# A nanobody against Flavobacteriales DNA topoisomerase IV

The starting design is a nanobody that lies across the strands of its target, DNA topoisomerase IV from Flavobacteriales. Its CDR3 and framework cover the strands, while CDR2 reaches a neighboring loop. All structures and binding outcomes here come from computation, and none has been measured.

Target sequence, possibly a single domain: MNNLRAPLFLLLLLLTSCYNSERNCKEFQVGSFEFQSISDKGDTLKTRFKRTKELEIGYFNNNIDSNSVKWVSDCECIYKKINPKSLNERKPVQMKILSTFEDTYVFEYSFVGDIKNTQRGLAKKISE

Starting nanobody: AVQLQASGGGFVQPGGSLRLSCAASGFDLSNYDAGWFRQAPGKEREFVSYINRSGSTIYYEDSVKGRFTISRDNSKNTVYLQMNSLRAEDTATYYCAAWKNVGYFEMGPAYWGQGTQVTVSS

Predicted structure:
Amino acid sequence: MNNLRAPLFLLLLLLTSCYNSERNCKEFQVGSFEFQSISDKGDTLKTRFKRTKELEIGYFNNNIDSNSVKWVSDCECIYKKINPKSLNERKPVQMKILSTFEDTYVFEYSFVGDIKNTQRGLAKKISE
Amino acid sequence: AVQLQASGGGFVQPGGSLRLSCAASGFDLSNYDAGWFRQAPGKEREFVSYINRSGSTIYYEDSVKGRFTISRDNSKNTVYLQMNSLRAEDTATYYCAAWKNVGYFEMGPAYWGQGTQVTVSS
């Protein structure tokens, strides 16, 4: 049935194009975000972080973490420690946005070159 | 006692300037990254500016770029925030903090100042 196959091919091409155009990683490159995880005891842990073009700084209660950020594509950035003191601190981390939906994104991260130890998470943009 | 003491706040008109100081006692600030944060009534605490321990790396939140300048004088164990061209939206309690980076996404404890009020109003 050649006529049915032609419309199906066009539909599949449109679906892949629409799917790619709907993923907007750039909207999540900067802003204030919330990452949520579950502790071993079952408690919900919320980490807040601010990402600028060049810095990600997380703060929760009285604790702080800071890293430089460099976007290498629309959906992928590299984190580095600022003034690393050891070989472990010199290891950069890659983060990749896998999907976006409304004000949330799903991401994965690992040390660069260590993709078998990838972690995944979900973050919510709470303000610009 | 170990503490950070933030000072230098006050009342200013829009367009005015203030210089905040954050003096450390009981520990050597030169071993720490430092930053300024602020919290307006009814809002979450937000990042303002960052300076690494050597002073060689500095970042600002976008709304303060070109108006605020962070600096440190490790011989005086002090971090500063020069605030120029102040606006009503800069009204907040300003907090300084000092911390060491431990690992990626591993938050370590920070020293926090008690805060100093900045009020920008005509």

Residues are numbered sequentially along each chain, not by an antibody scheme. Replacements are always in the binder, and each design is built from and compared with the current lead, initially the starting nanobody.

## CDR3 and the target's strands

What does T57W/Y104W do?

It underperforms badly in silico. Binder T57 originally rests on target I82, while binder Y104 lies against target Y79, V93 and F111 and hydrogen-bonds to the target backbone at K81 and K91. The tryptophans may be too bulky, but the design cannot be placed reliably, so their contacts are unknown.

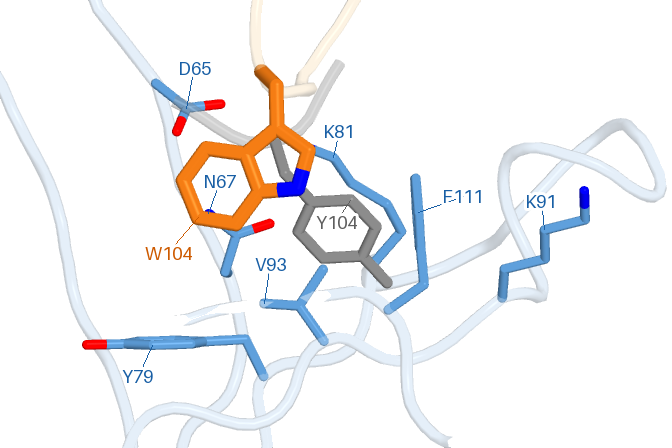
Y104W overlaid on the earlier pose, with the old side chain gray, the new one orange and target residues, including Y79, K81 and F111, blue. Only one of the repeated predictions is pictured each time, with dashes for its possible hydrogen bonds; the text follows the consensus of the predictions, so the two can differ.

How does N52K/W99K/M107S fare?

The predicted effect is strongly negative, with no dependable binding pose. In the current lead, N52 meets target I82, W99 covers target I57 and I64, and M107 lies along target G58 to F60. Losing nonpolar packing is a plausible cause, though no replacement can be singled out.

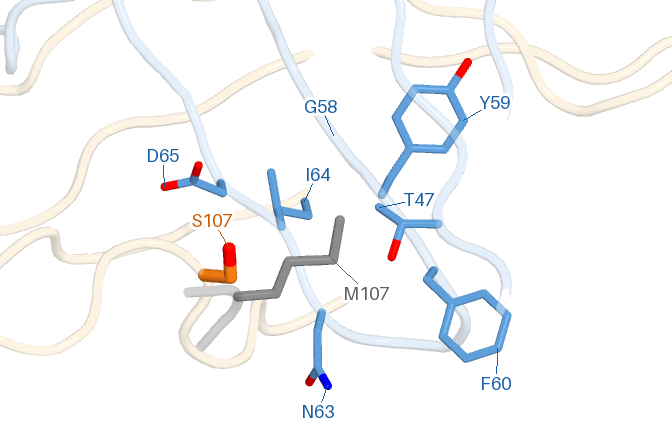
M107S overlaid on the earlier pose, near target G58, Y59, F60 and I64.

What comes of Y59R/F105L/E106N?

This design underperforms by a wide margin in silico, and its placement is uncertain. Beforehand, binder Y59 rests on target E54 and L55, binder F105 sits against target Y79, V93 and Y109, and binder E106 grazes target D65. Removing the aromatic rings may leave those surfaces poorly covered.

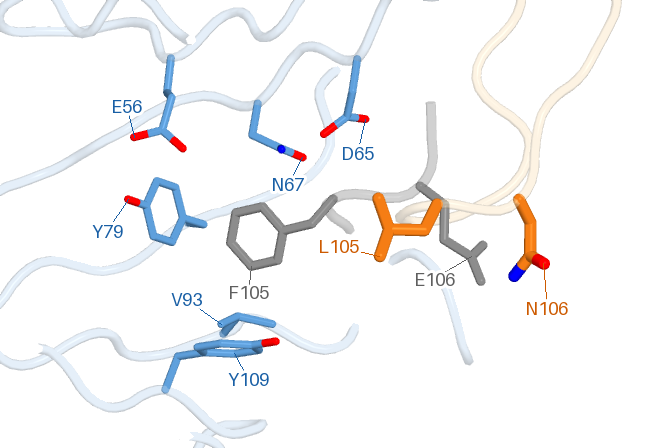
F105L/E106N overlaid on the earlier pose, near target D65, Y79, V93 and Y109.

What happens with D33F/M107F?

The predicted effect is large and negative. Binder D33 only brushes target S66, while the flexible M107 fits among target T47, F60 and I64. Rigid rings may not fit these spaces, but no trustworthy pose emerges to show it.

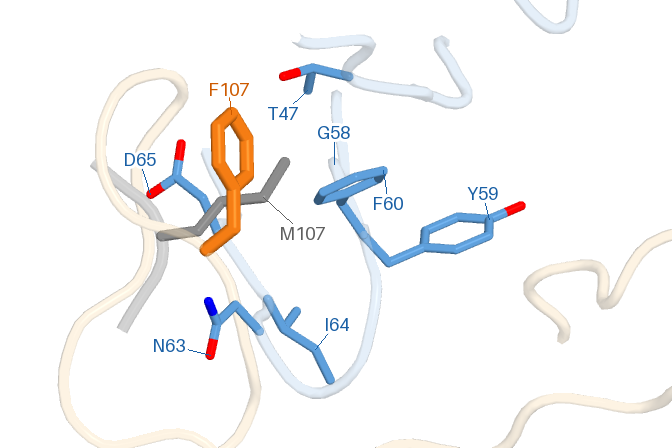
M107F overlaid on the earlier pose, near target T47, F60 and I64.

## CDR2 and the flanking CDR3 contacts

What does S54D change?

It outperforms the starting design in silico and becomes the current lead. Serine and aspartate both make only glancing contact with target N83, so the contacts do not explain the gain. A negative charge might suit a target loop that carries K81 and K85.

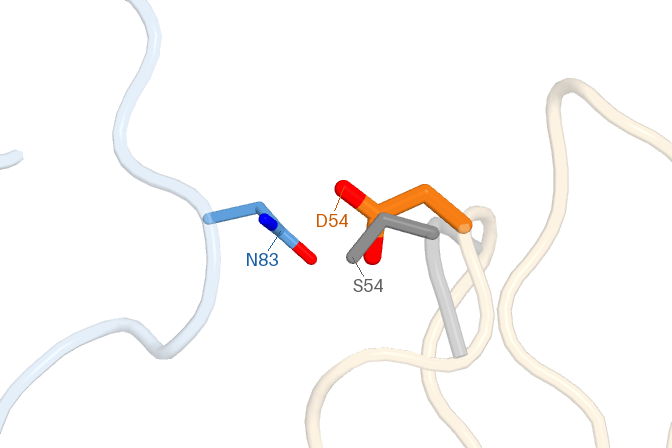
S54D beside target N83.

How does Y50R/M107Q compare?

It underperforms the current lead severely in silico, without a reliable pose. Binder Y50 covers target L55 and I82, a nonpolar surface that probably suits a charged arginine poorly. Glutamine also puts a polar group where M107 meets target Y59 and F60, and this design cannot separate the effects.

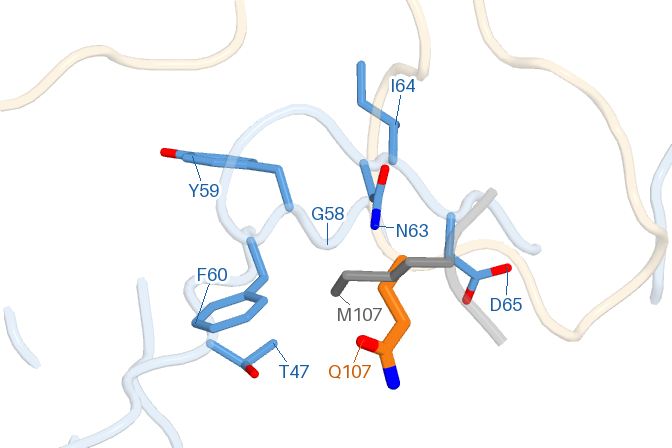
M107Q overlaid on the earlier pose, near target Y59, F60 and I64.

What about G103Y/E106R?

Its predicted effect is sharply negative. Binder position 103 keeps its backbone hydrogen bond to target K81, and position 106 still hardly reaches target D65. Elsewhere, binder D33 gains a hydrogen bond to target S66 and binder R53 loses packing against target N83. These small shifts leave the large drop unexplained.

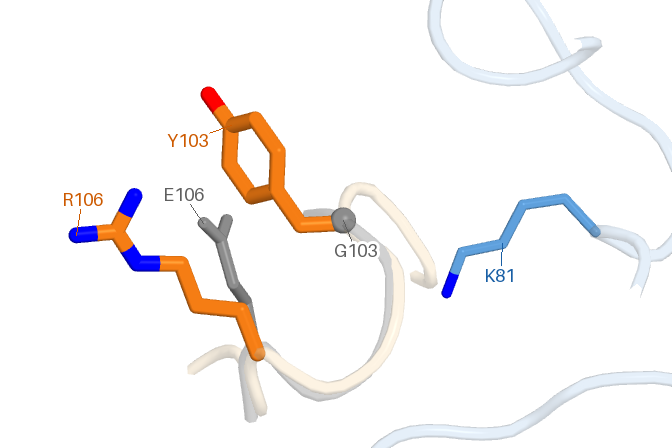
G103Y/E106R with target K81.

Where does E106R/A110S land?

It underperforms heavily in silico and cannot be positioned with confidence. In the current lead, E106 skims target D65, while A110 touches target I64 and pairs backbone to backbone with target N62. Both designs containing E106R fare poorly, which casts suspicion on the arginine, though it is never tried alone.

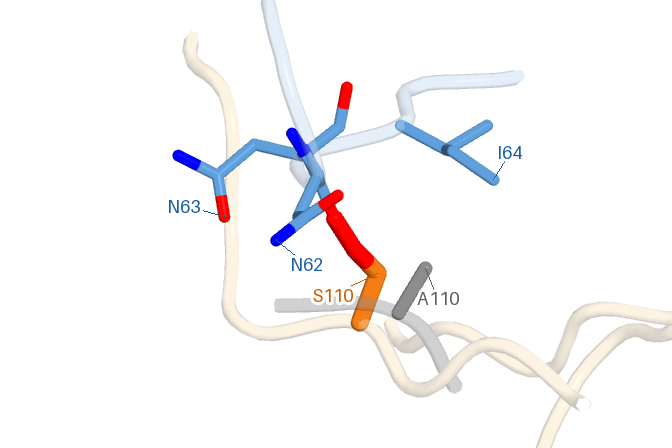
A110S beside target N62, N63 and I64.

## CDR1, CDR2 and the surface around target S66

What is the result of D33Y/N52H/Y59G?

The predicted effect is strongly negative, and the pose is unresolved. Before the change, binder D33 grazes target S66, binder N52 contacts target I82 and hydrogen-bonds to target N83, and binder Y59 covers target E54 and L55. Glycine removes that cover, and the new rings may crowd their sites.

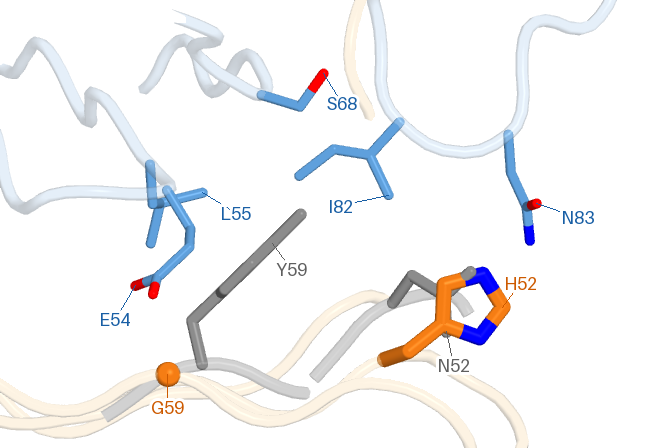
N52H/Y59G with target E54, L55, I82 and N83.

How does D33Q/R53S/M107Q perform?

The predicted effect is positive, and all three replacements join D54 in the current lead. The longer, neutral Q33 hydrogen-bonds to target S66, which aspartate only brushed. Binder S53 gives up arginine's packing and hydrogen bond at target N83 but removes a positive charge near target K85. Binder Q107 trades some of methionine's packing for a hydrogen bond to the backbone of target F60. Meanwhile, binder N101 shifts its hydrogen bonds from target S66 to target I82 and E89. Any of these changes could contribute.

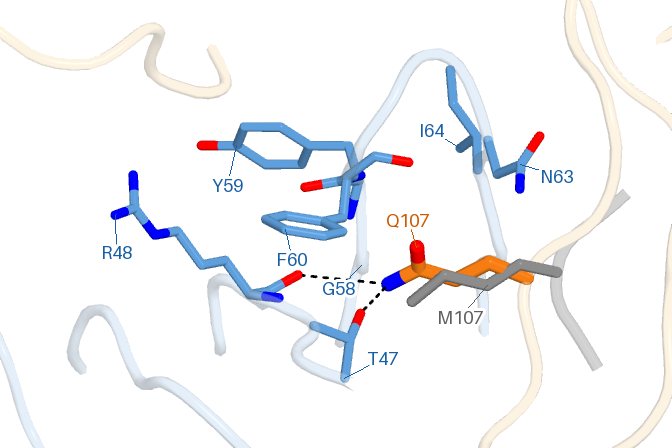
M107Q among target G58, F60, N63 and I64.

What follows from S53R/D54S/Q107M?

The predicted effect is about neutral, so the current lead stays. Binder R53 regains its contacts with target N83 and its closeness to target K85, binder S54 grazes target N83 as aspartate did, and binder M107 recovers its broader packing. This design is simply the starting nanobody plus D33Q, which suggests that Q33 supplies much of the progress so far.

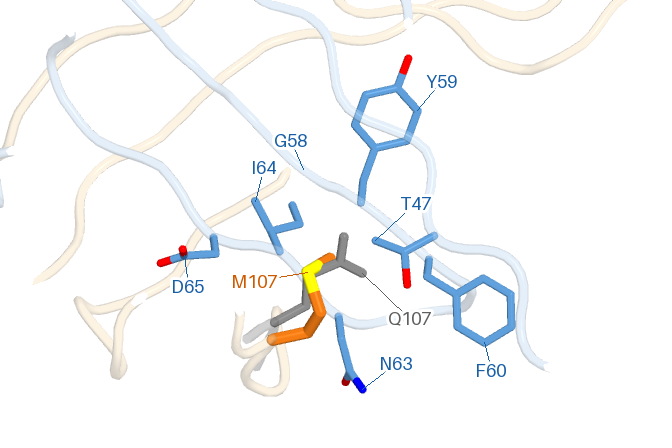
Q107M among target T47, Y59, F60 and I64.

## The target loop around I82 and its neighboring strands

What does N52S/Y104P do?

It outperforms in silico, and both replacements carry forward. Binder S52 scarcely reaches target I82 and N83, which asparagine contacted, but binder D54 now hydrogen-bonds to target N83. Binder P104 keeps the packing against target V93 and F111 while losing tyrosine's other contacts, hydrogen bonds included. The contacts alone do not account for the gain; proline may stiffen CDR3 in a suitable shape.

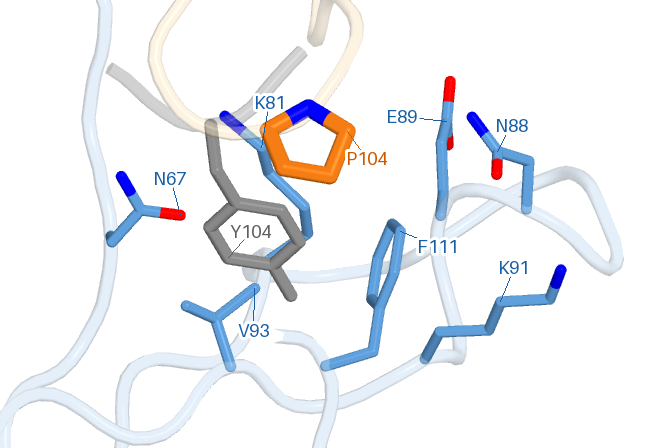
Y104P near target K81, K91, V93 and F111.

How does Y50G/D54E/Q107L turn out?

It underperforms the current lead by far in silico. Binder E54 keeps the hydrogen bond to target N83, and binder L107 packs more widely than glutamine but loses its hydrogen bond, which in the current lead goes to the backbone of target G58. Binder G50 leaves target L55 and I82 without tyrosine's cover, which may be the main cost.

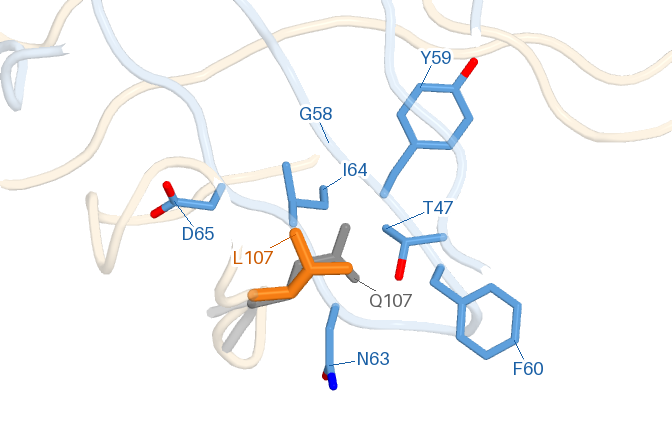
Q107L among target G58, Y59, F60 and I64.

And Y50V/S53L/P109Q?

The predicted effect is negative. Binder V50 hardly reaches target L55 and loses tyrosine's contact with target I82, although binder Y59 now touches that residue. Binder L53 exchanges a hydrogen bond to target N83 for packing against target N83 and K85, and binder position 109 stays peripheral. Again, shrinking Y50 is a likely but unisolated cause.

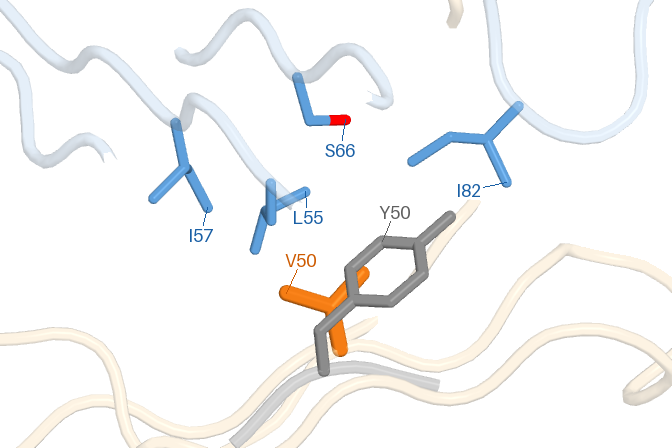
Y50V near target L55, I57 and I82.

What effect does S52N/N101K have?

It underperforms greatly in silico and yields no convincing pose. In the current lead, S52 grazes target I82 and N83, while N101 lies against target K81 and E89 and hydrogen-bonds to the backbone of target I82. Earlier leads tolerate N52, so the likelier problem is a long, positive lysine beside target K81.

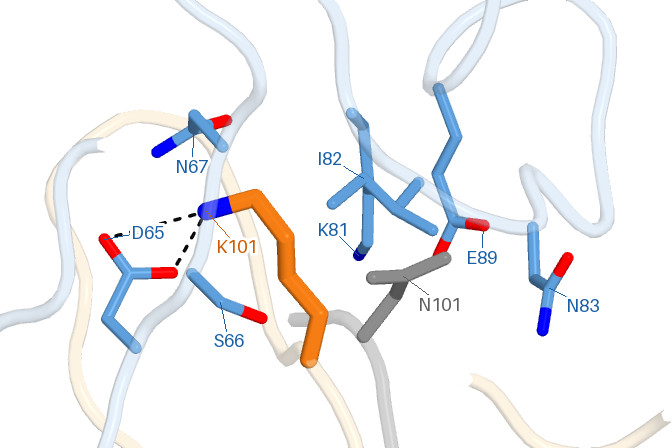
N101K near target K81, I82 and E89.

## The whole interface

The best design overall carries D33Q/N52S/R53S/S54D/Y104P/M107Q. It far outperforms the starting nanobody in silico, and its interface is predicted with confidence.

Final nanobody: AVQLQASGGGFVQPGGSLRLSCAASGFDLSNYQAGWFRQAPGKEREFVSYISSDGSTIYYEDSVKGRFTISRDNSKNTVYLQMNSLRAEDTATYYCAAWKNVGPFEQGPAYWGQGTQVTVSS

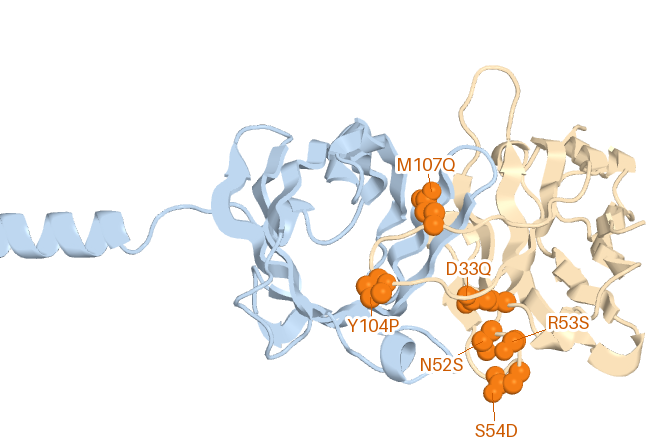
The final complex, with the target pale blue, the binder pale orange and side chains that differ from the start as orange spheres.

The predictions favor aromatic cover over the target's nonpolar surface. Binder F37, F47, Y50, Y59, W99 and W112 spread across target L55, I57, I64 and I82, while binder F105, with proline beside it at 104, covers the patch around target V93. Binder E44 and E61 form salt bridges with target R48 and K50, and binder G108 and A110 pair with the target backbone. Several of these positions are never varied, so their role rests on the modelled structure alone.

Around that core, the predictions favor hydrogen-bonding side chains on the binder: glutamine at 33 for target S66, which has the clearest support, serine at 53 and aspartate at 54 for target N83, and asparagine at 101. Position 107 accepts a flexible methionine or glutamine. They disfavor designs that shrink binder Y50, strip the rings from binder Y59, W99 or F105, enlarge position 104, or put a positive charge at 101 or 106, though each of these warnings comes from replacements made in combination.